A histidine sits among the mostly hydrophobic strand and loop residues at this site on HypC, a bacterial hydrogenase assembly protein. Its ring offers both a flat face and nitrogens capable of hydrogen bonding. HypC is the target, and the binder is a nanobody.

Target sequence: MCLAIPMKIKIIRGEFAQVEAGRLKRQINIQLLSSLKKGDYVIVHAGFAIKKLDPEQAKETLRMFDEIH

Starting nanobody: QVQLQESGGGLVQAGGSLRLSCATSTHLSNFVFMAWFRQAPGKEREFVAVLLLDVDLTDYANSVKNRFTISRDNAKNTVYLQMNSLKPEDTAVYYCAALSPSNSGRPNVRFSNWGQGTQVTVSS

A model of the two together, with the target as the first chain:
């Protein structure tokens, strides 16, 4: 089963956001989603945020990645 | 160079339907995303719909969900936006945009190609 790692929005600047997952940090394009804010979790594809996860989905997905690690 | 050309805009009464087309000068398989955006007078351009061509998934802005459908015809190198139950607030210039693989994965990635837009006007 292939799982995408949720990334947390840390800073929003225009059409871009800085996101983190553990020690992974990157800047992504957020033009495909609306109403994002600091603290939201997103799924990233090809450098774009493509889905906003609710907090429970994010927690469960992160827990699953910790178990696989 | 890749060109995108929108068509199918026009004047329609509220509750009506329109289908927009975005014809590309290359195979759709050469793109990662194709998307629709719109811009009403005095407002910022906003997201409408996206087709993730590499994984065949779609998504929509909340304001158009269940009313608009993005689709494609690979033989015609064309992406469509079917717009049903149109409202006056859907009035805007509609743009298609594409992301090529050479642009994906770069820092600060942006859509690589934009069309020139097609006007949609919904009267009450």
């Amino acid at each position: 089963m292939c799982l995408a790692i949720p990334m947390k929005i840390k800073i929003i600047r225009g059409e871009f956001a800085q996101v983190e997952a553990g020690r992974l940090k990157r800047q992504i394009n957020i033009q495909l989603l609306s109403s994002l804010k600091k603290g939201d979790y997103v799924i990233v594809h090809a450098g774009f945020a493509i889905k906003k996860l609710d907090p429970e989905q994010a927690k469960e997905t992160l827990r699953m990645f910790d178990e696989i690690h | 160079q890749v060109q995108l050309q929108e068509s199918g805009g026009g004047l329609v009464q509220a509750g009506g339907s329109l289908r927009l087309s975005c014809a590309t000068s290359t195979h759709l398989s050469n793109f990662v995303f194709m998307a629709w955006f719109r811009q009403a007078p005095g407002k910022e351009r906003e997201f409408v719909a996206v087709l993730l061509l590499d994984v065949d998934l779609t998504d929509y802005a909340n304001s158009v969900k269940n009313r608009f459908t993005i689709s494609r015809d690979n033989a015609k190198n064309t992406v469509y936006l079917q717009m049903n139950s149109l409202k006056p607030e859907d009035t805007a210039v509609y743009y298609c945009a594409a992301l090529s693989p050479s642009n994906s994965g770069r820092p600060n990635v942006r859509f690589s190609n934009w069309g020139q837009g097609t006007q949609v006007t919904v009267s009450s």

Every structure and binding outcome here is a computer prediction, not a measurement. Residues are numbered sequentially along each chain, without an antibody scheme. Each design mutates the incumbent, the best binder so far.

## Design 1: N108T

The binder's N108, in CDR3, lies against target F16 and hydrogen bonds to target Q27. Swap in N108T and predicted binding ends up about level with the start, which remains the incumbent. Threonine makes the same contacts, so either small polar side chain seems adequate.

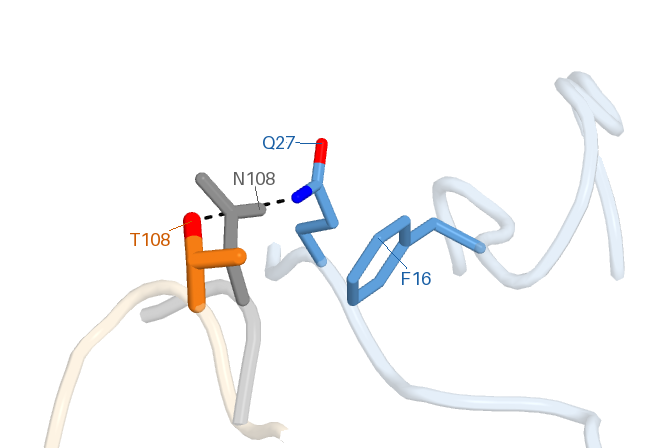
N108T beside target F16 and Q27, with the old side chain gray, the new one orange and target residues blue. The close-ups each come from a single predicted structure, whose polar contacts are dashed; the description keeps to bonds found in a majority of the models.

## Design 2: S104F

S104, also in CDR3, rests on target A46. The S104F variant, modelled with the target, seems no different as a binder and is not kept. Phenylalanine still meets only A46, so its extra bulk apparently buys nothing.

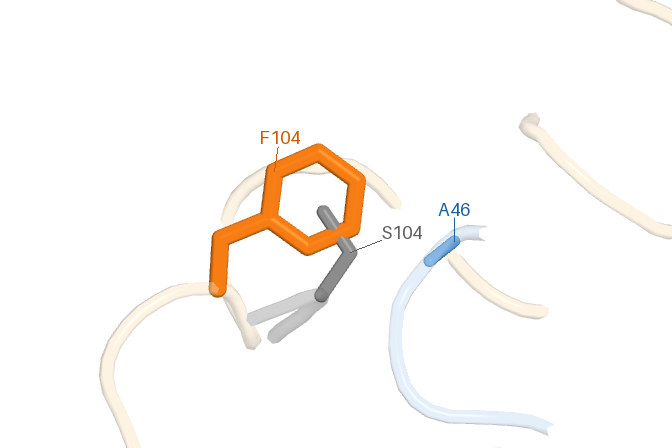
S104F beside target A46.

## Design 3: D54Y

D54 in CDR2 leans on the target's histidine, H45, and hydrogen bonds to it. Following D54Y, the nanobody is predicted to bind more weakly. No reliable pose emerges, but a bulky phenol is plausibly a poor substitute for a short carboxylate as the histidine's partner.

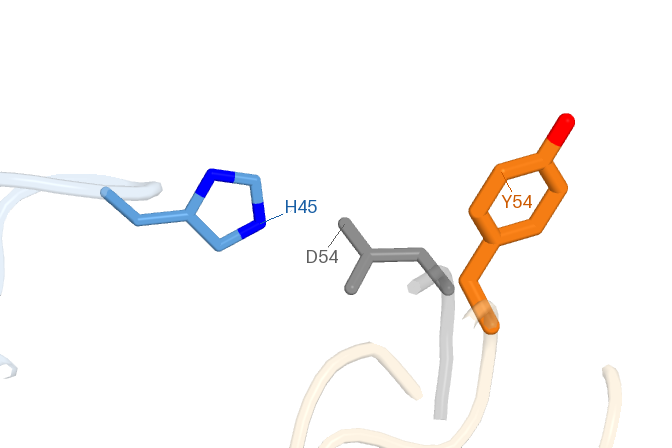
D54Y beside target H45.

## Design 4: V32M, S104N, F111Y

V32 in CDR1 grazes target H45 and A46. In CDR3, S104 meets target A46, and F111 covers target L32 and F48. Swap in all three mutations and the binder comes out weaker in the prediction. Its placement is uncertain. A tyrosine hydroxyl may be unwelcome on that hydrophobic patch, though no mutation is isolated.

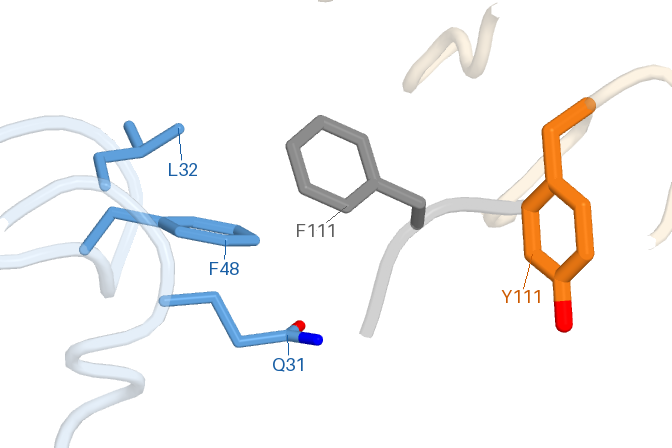
F111Y, laid onto the incumbent's pose, with target Q31, L32 and F48.

## Design 5: F33R

F33 in CDR1 nestles against target L32, H45 and F48. Modelled in the complex, the F33R variant appears a far weaker binder. It has no dependable pose. The likely cost is putting a flexible, charged side chain where an aromatic ring covers largely nonpolar surface.

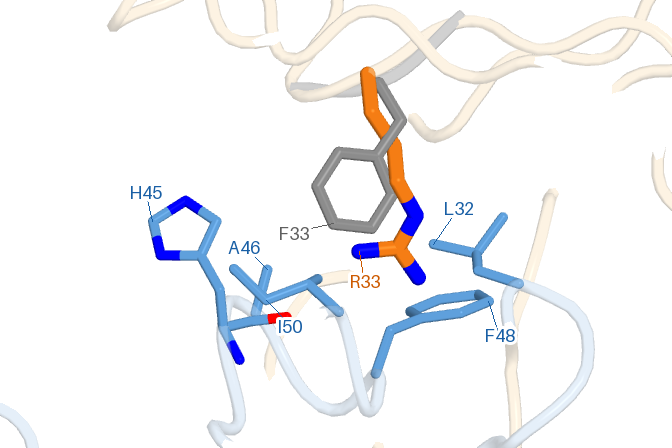
F33R, laid onto the incumbent's pose, with target L32, H45, A46, F48 and I50.

## Design 6: V50G

V50 in CDR2 contacts target L32, as do the binder's F33, F47 and F111. Following V50G, computed binding is weaker. The geometry is unresolved, but removing the side chain probably opens a gap in the enclosure around that leucine.

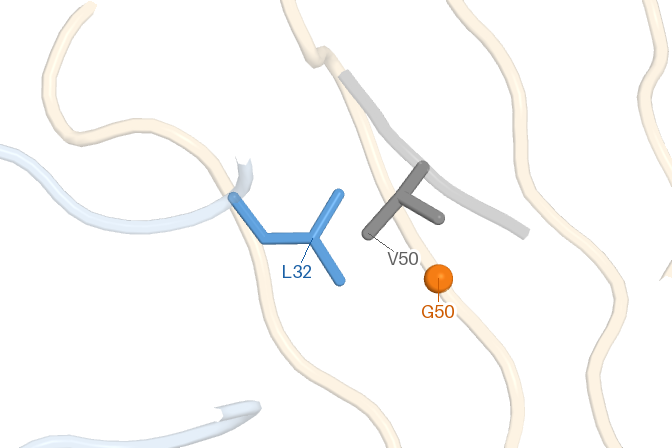
V50G beside target L32.

## Design 7: S104A

The incumbent is still the starting nanobody, with S104 against target A46. Swap in S104A and the result is a stronger predicted binder, which becomes the incumbent. Alanine only brushes A46, but the neighbouring binder residue, G105, gains a backbone-to-backbone hydrogen bond with it. The benefit seems to come from how the loop settles.

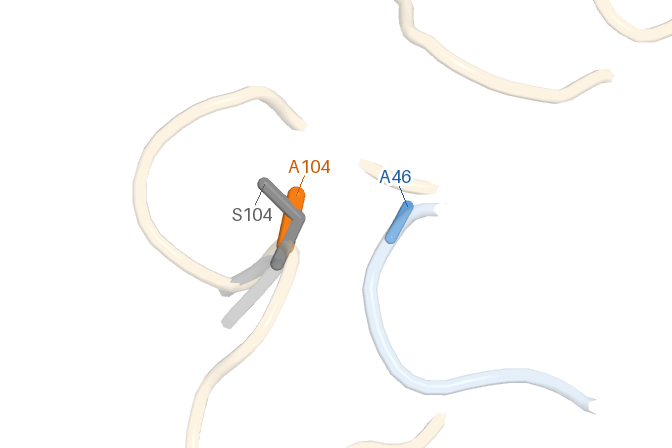
S104A beside target A46.

## Design 8: V32I, F33W, G105P

In the new incumbent, V32 grazes target A46, F33 contacts target L32, H45, A46 and F48, and G105 holds its backbone bond. The modelled triple variant looks a weaker binder.

The pose shifts. Binder I32 meets target A46, W33 meets target L32, F48 and I50, and P105 meets target F48. In the framework, F37 moves from target Q31 to L32, and E44 reaches target S34 and S35. Binder F47 and V50 both leave target L32. Proline has no backbone NH to donate, and tryptophan may be too large, so either could contribute.

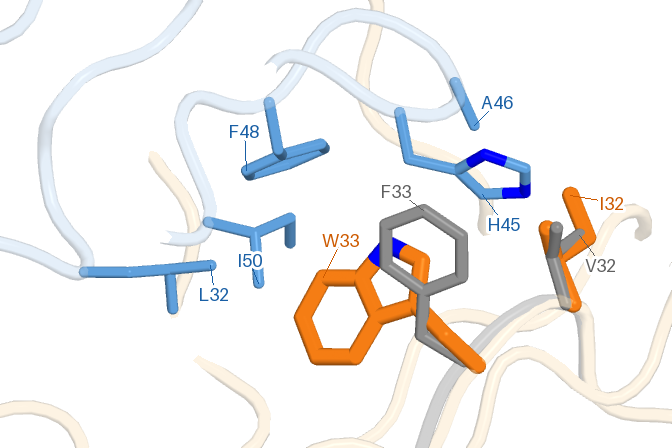
F33W and V32I, with the incumbent laid onto the new pose, near target L32, H45, A46, F48 and I50.

## Design 9: V32L, A104N, R110P

Binder V32 and A104 lightly touch target A46, while R110 in CDR3 forms a salt bridge with target E15 and lies on target F16. Following these mutations, the nanobody is expected to bind far more weakly. No pose is trustworthy. Proline removes the charge and may distort CDR3, but its share of the loss is unknown.

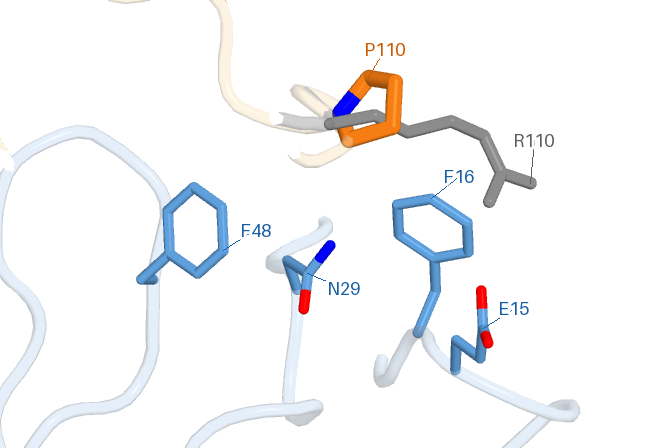
R110P with target E15, F16, N29 and F48.

## Design 10: F33V, A104V, R110G

Binder F33 occupies the patch around target L32 and F48, A104 skims target A46, and R110 engages target E15 and F16. Swap in this trio and predicted binding ends up far weaker. The complex cannot be placed with confidence. Shrinking two large contact residues at once is a plausible cause, although A104V may also matter.

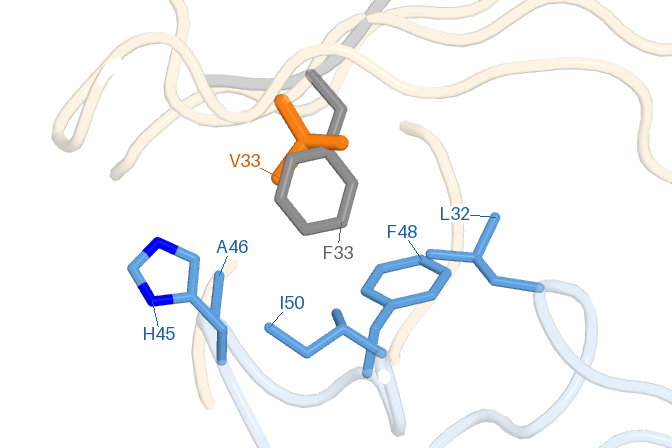
F33V with target L32, H45, A46, F48 and I50.

## Design 11: L52P, V55F, F111I

In CDR2, L52 rests on target I50 and V55 just reaches target H45. Binder F111 covers target L32 and F48. The variant, modelled with HypC, is seemingly a weaker binder.

P52 makes no lasting contact, and I111 keeps only target F48. Binder F55 now meets target H45 and I50, while binder V32, F37 and L57 pick up target H45, L32 and I50, respectively. These additions apparently fail to repay the lost packing.

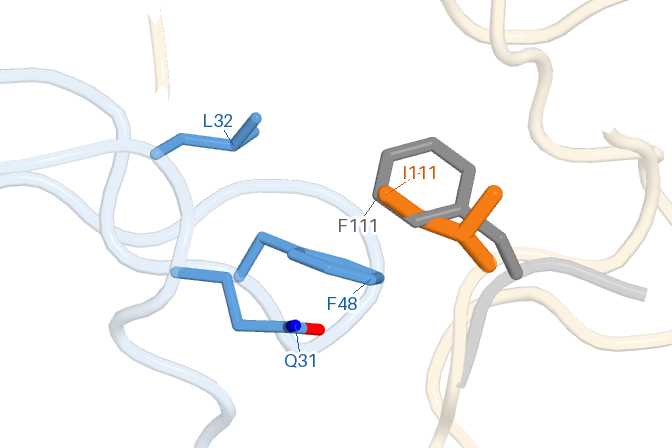
F111I with target Q31, L32 and F48.

## Design 12: R110E

Binder R110 pairs with target E15 and lies along target F16. Following the charge reversal R110E, the nanobody binds more weakly in the model. Glutamate only skims target F16, N29 and F48, and the salt bridge is gone. Lost packing and repulsion from E15 are both reasonable explanations.

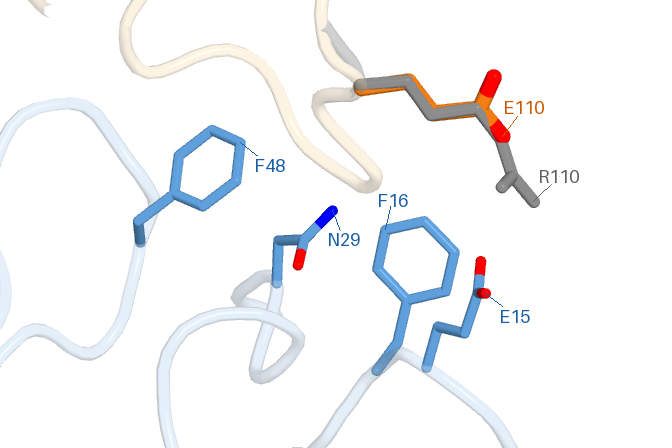
R110E with target E15, F16, N29 and F48.

## Design 13: L52F

Binder L52 sits against target I50. Swap in L52F and the binder ends up weaker by prediction. The ring keeps I50 and adds target L32 and H45, so the contacts alone do not explain the loss. It may crowd the surface that binder F33 already uses.

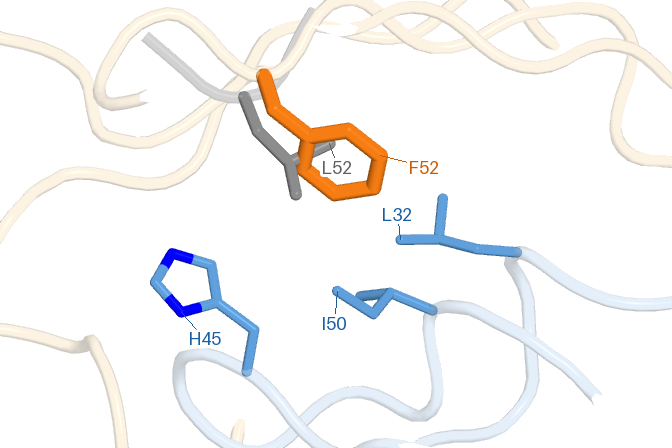
L52F with target L32, H45 and I50.

## Design 14: L52E

The same leucine, on target I50, now becomes an acid. The modelled L52E complex suggests a weaker binder. E52 leaves I50 and hydrogen bonds to target H45, while binder D54 loses both its bond and its packing there. The glutamate seems to displace an existing partner at the price of a hydrophobic contact.

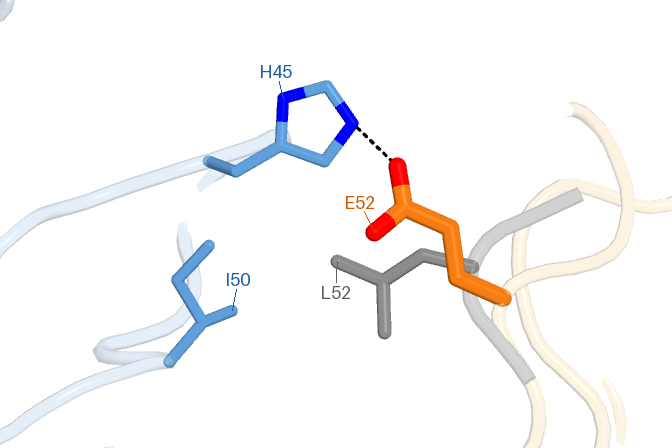
L52E with target H45 and I50.

## Design 15: V109A

V109 in CDR3 hydrogen bonds through its backbone to target N29 and presses on target G47 and F48. Following V109A, the nanobody is predicted to bind more strongly, and the incumbent now carries S104A and V109A.

Alanine keeps those contacts. Binder P107 gains a backbone hydrogen bond to target Q27, while N108 comes off target F16. The smaller side chain probably lets the loop seat more comfortably.

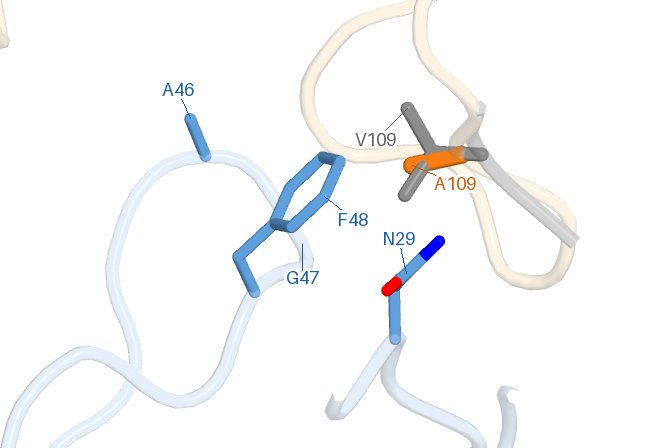
V109A with target N29, A46, G47 and F48.

## Design 16: F33L

Binder F33 spans target L32, H45, A46 and F48. Swap in F33L and the computed binding is far weaker. Leucine retains just a glancing contact with target L32. Binder L52 gains target H45, and A109 loses target G47. Hydrophobicity alone appears insufficient here, with the ring's breadth and flatness likely doing the work.

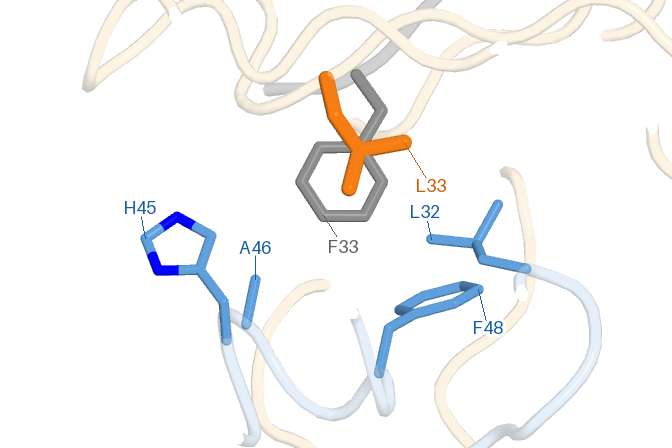
F33L with target L32, H45, A46 and F48.

## Design 17: L52M, G105Y, R106G

Binder L52 contacts target I50. In CDR3, G105 bonds to the backbone of target A46, and R106 grazes target Q27 and G47. Modelled with the target, this variant appears a stronger binder, and all three mutations join the incumbent.

M52 keeps I50, Y105 keeps the backbone bond while adding packing on A46, and G106 remains marginal. Binder V55 settles onto target H45, and R110 loses its salt bridge with target E15, which suggests that bridge is dispensable. Added packing or a more pliable loop could explain the gain, but no single mutation can be credited.

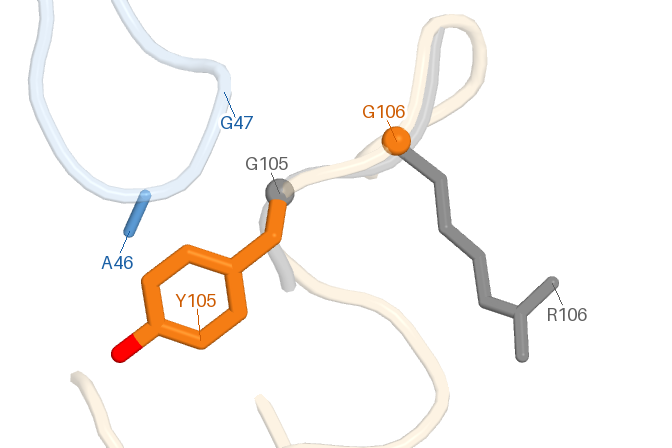
G105Y and R106G with target A46 and G47.

## Design 18: M52E, P107Q, N108W

Binder M52 rests on target I50, while N108 and the backbone of P107 hydrogen bond to target Q27. Following these mutations, predicted binding is far weaker.

Q107 keeps its bond and adds packing on Q27, and W108 lies on target F16 and Q27 without a hydrogen bond. E52 again bonds to target H45, which loses binder D54 and V55. The echo of design 14 implicates the glutamate, though the CDR3 mutations may add to the loss.

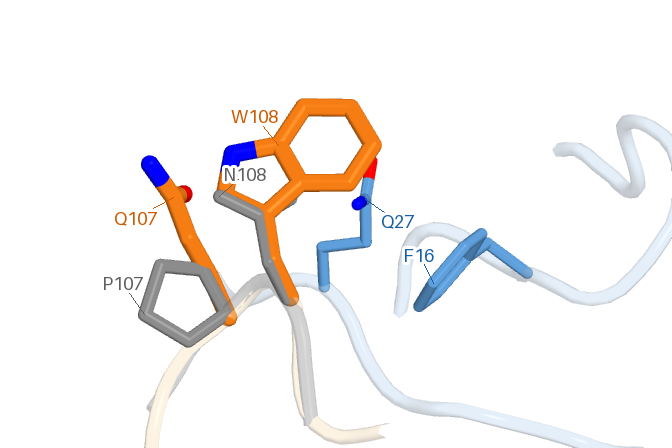
N108W and P107Q with target F16 and Q27.

## The final incumbent

The best overall is design 17, carrying L52M, S104A, G105Y, R106G and V109A. It is predicted to bind far better than the start, with a confidently modelled interface.

Final sequence: QVQLQESGGGLVQAGGSLRLSCATSTHLSNFVFMAWFRQAPGKEREFVAVLMLDVDLTDYANSVKNRFTISRDNAKNTVYLQMNSLKPEDTAVYYCAALSPSNAYGPNARFSNWGQGTQVTVSS

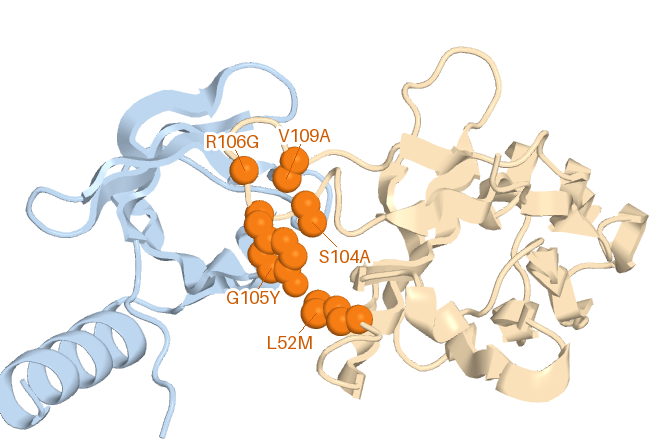
The whole final complex, with the target pale blue, the binder pale orange and side chains that differ from the start as orange spheres.

## What HypC wants from a binder

The predictions favor a close hydrophobic fit around target L32 and F48, supplied by binder F33, F47, V50, L99 and F111. Phenylalanine at 33 is the clearest preference, since arginine and leucine each cost heavily. In CDR2, they favor aspartate at 54 as the partner of target H45, and leucine or methionine at 52 against target I50.

In CDR3, they favor alanine at 104 and 109, apparently helping the loop's backbone bond to target A46 and Q27 while keeping its hold on target N29. Tyrosine at 105 and glycine at 106 do well in combination with M52. Position 108 accepts asparagine or threonine beside target Q27, and arginine at 110 covers target F16.

The changes to avoid are glutamate at 52 or 110, phenylalanine at 52, tyrosine at 54 and glycine at 50. Every design that introduces a proline or replaces F111 also scores as a weaker predicted binder, though always alongside other mutations. Extra contacts are favored only when the existing hydrophobic fit and backbone bonds survive, and even then they guarantee nothing.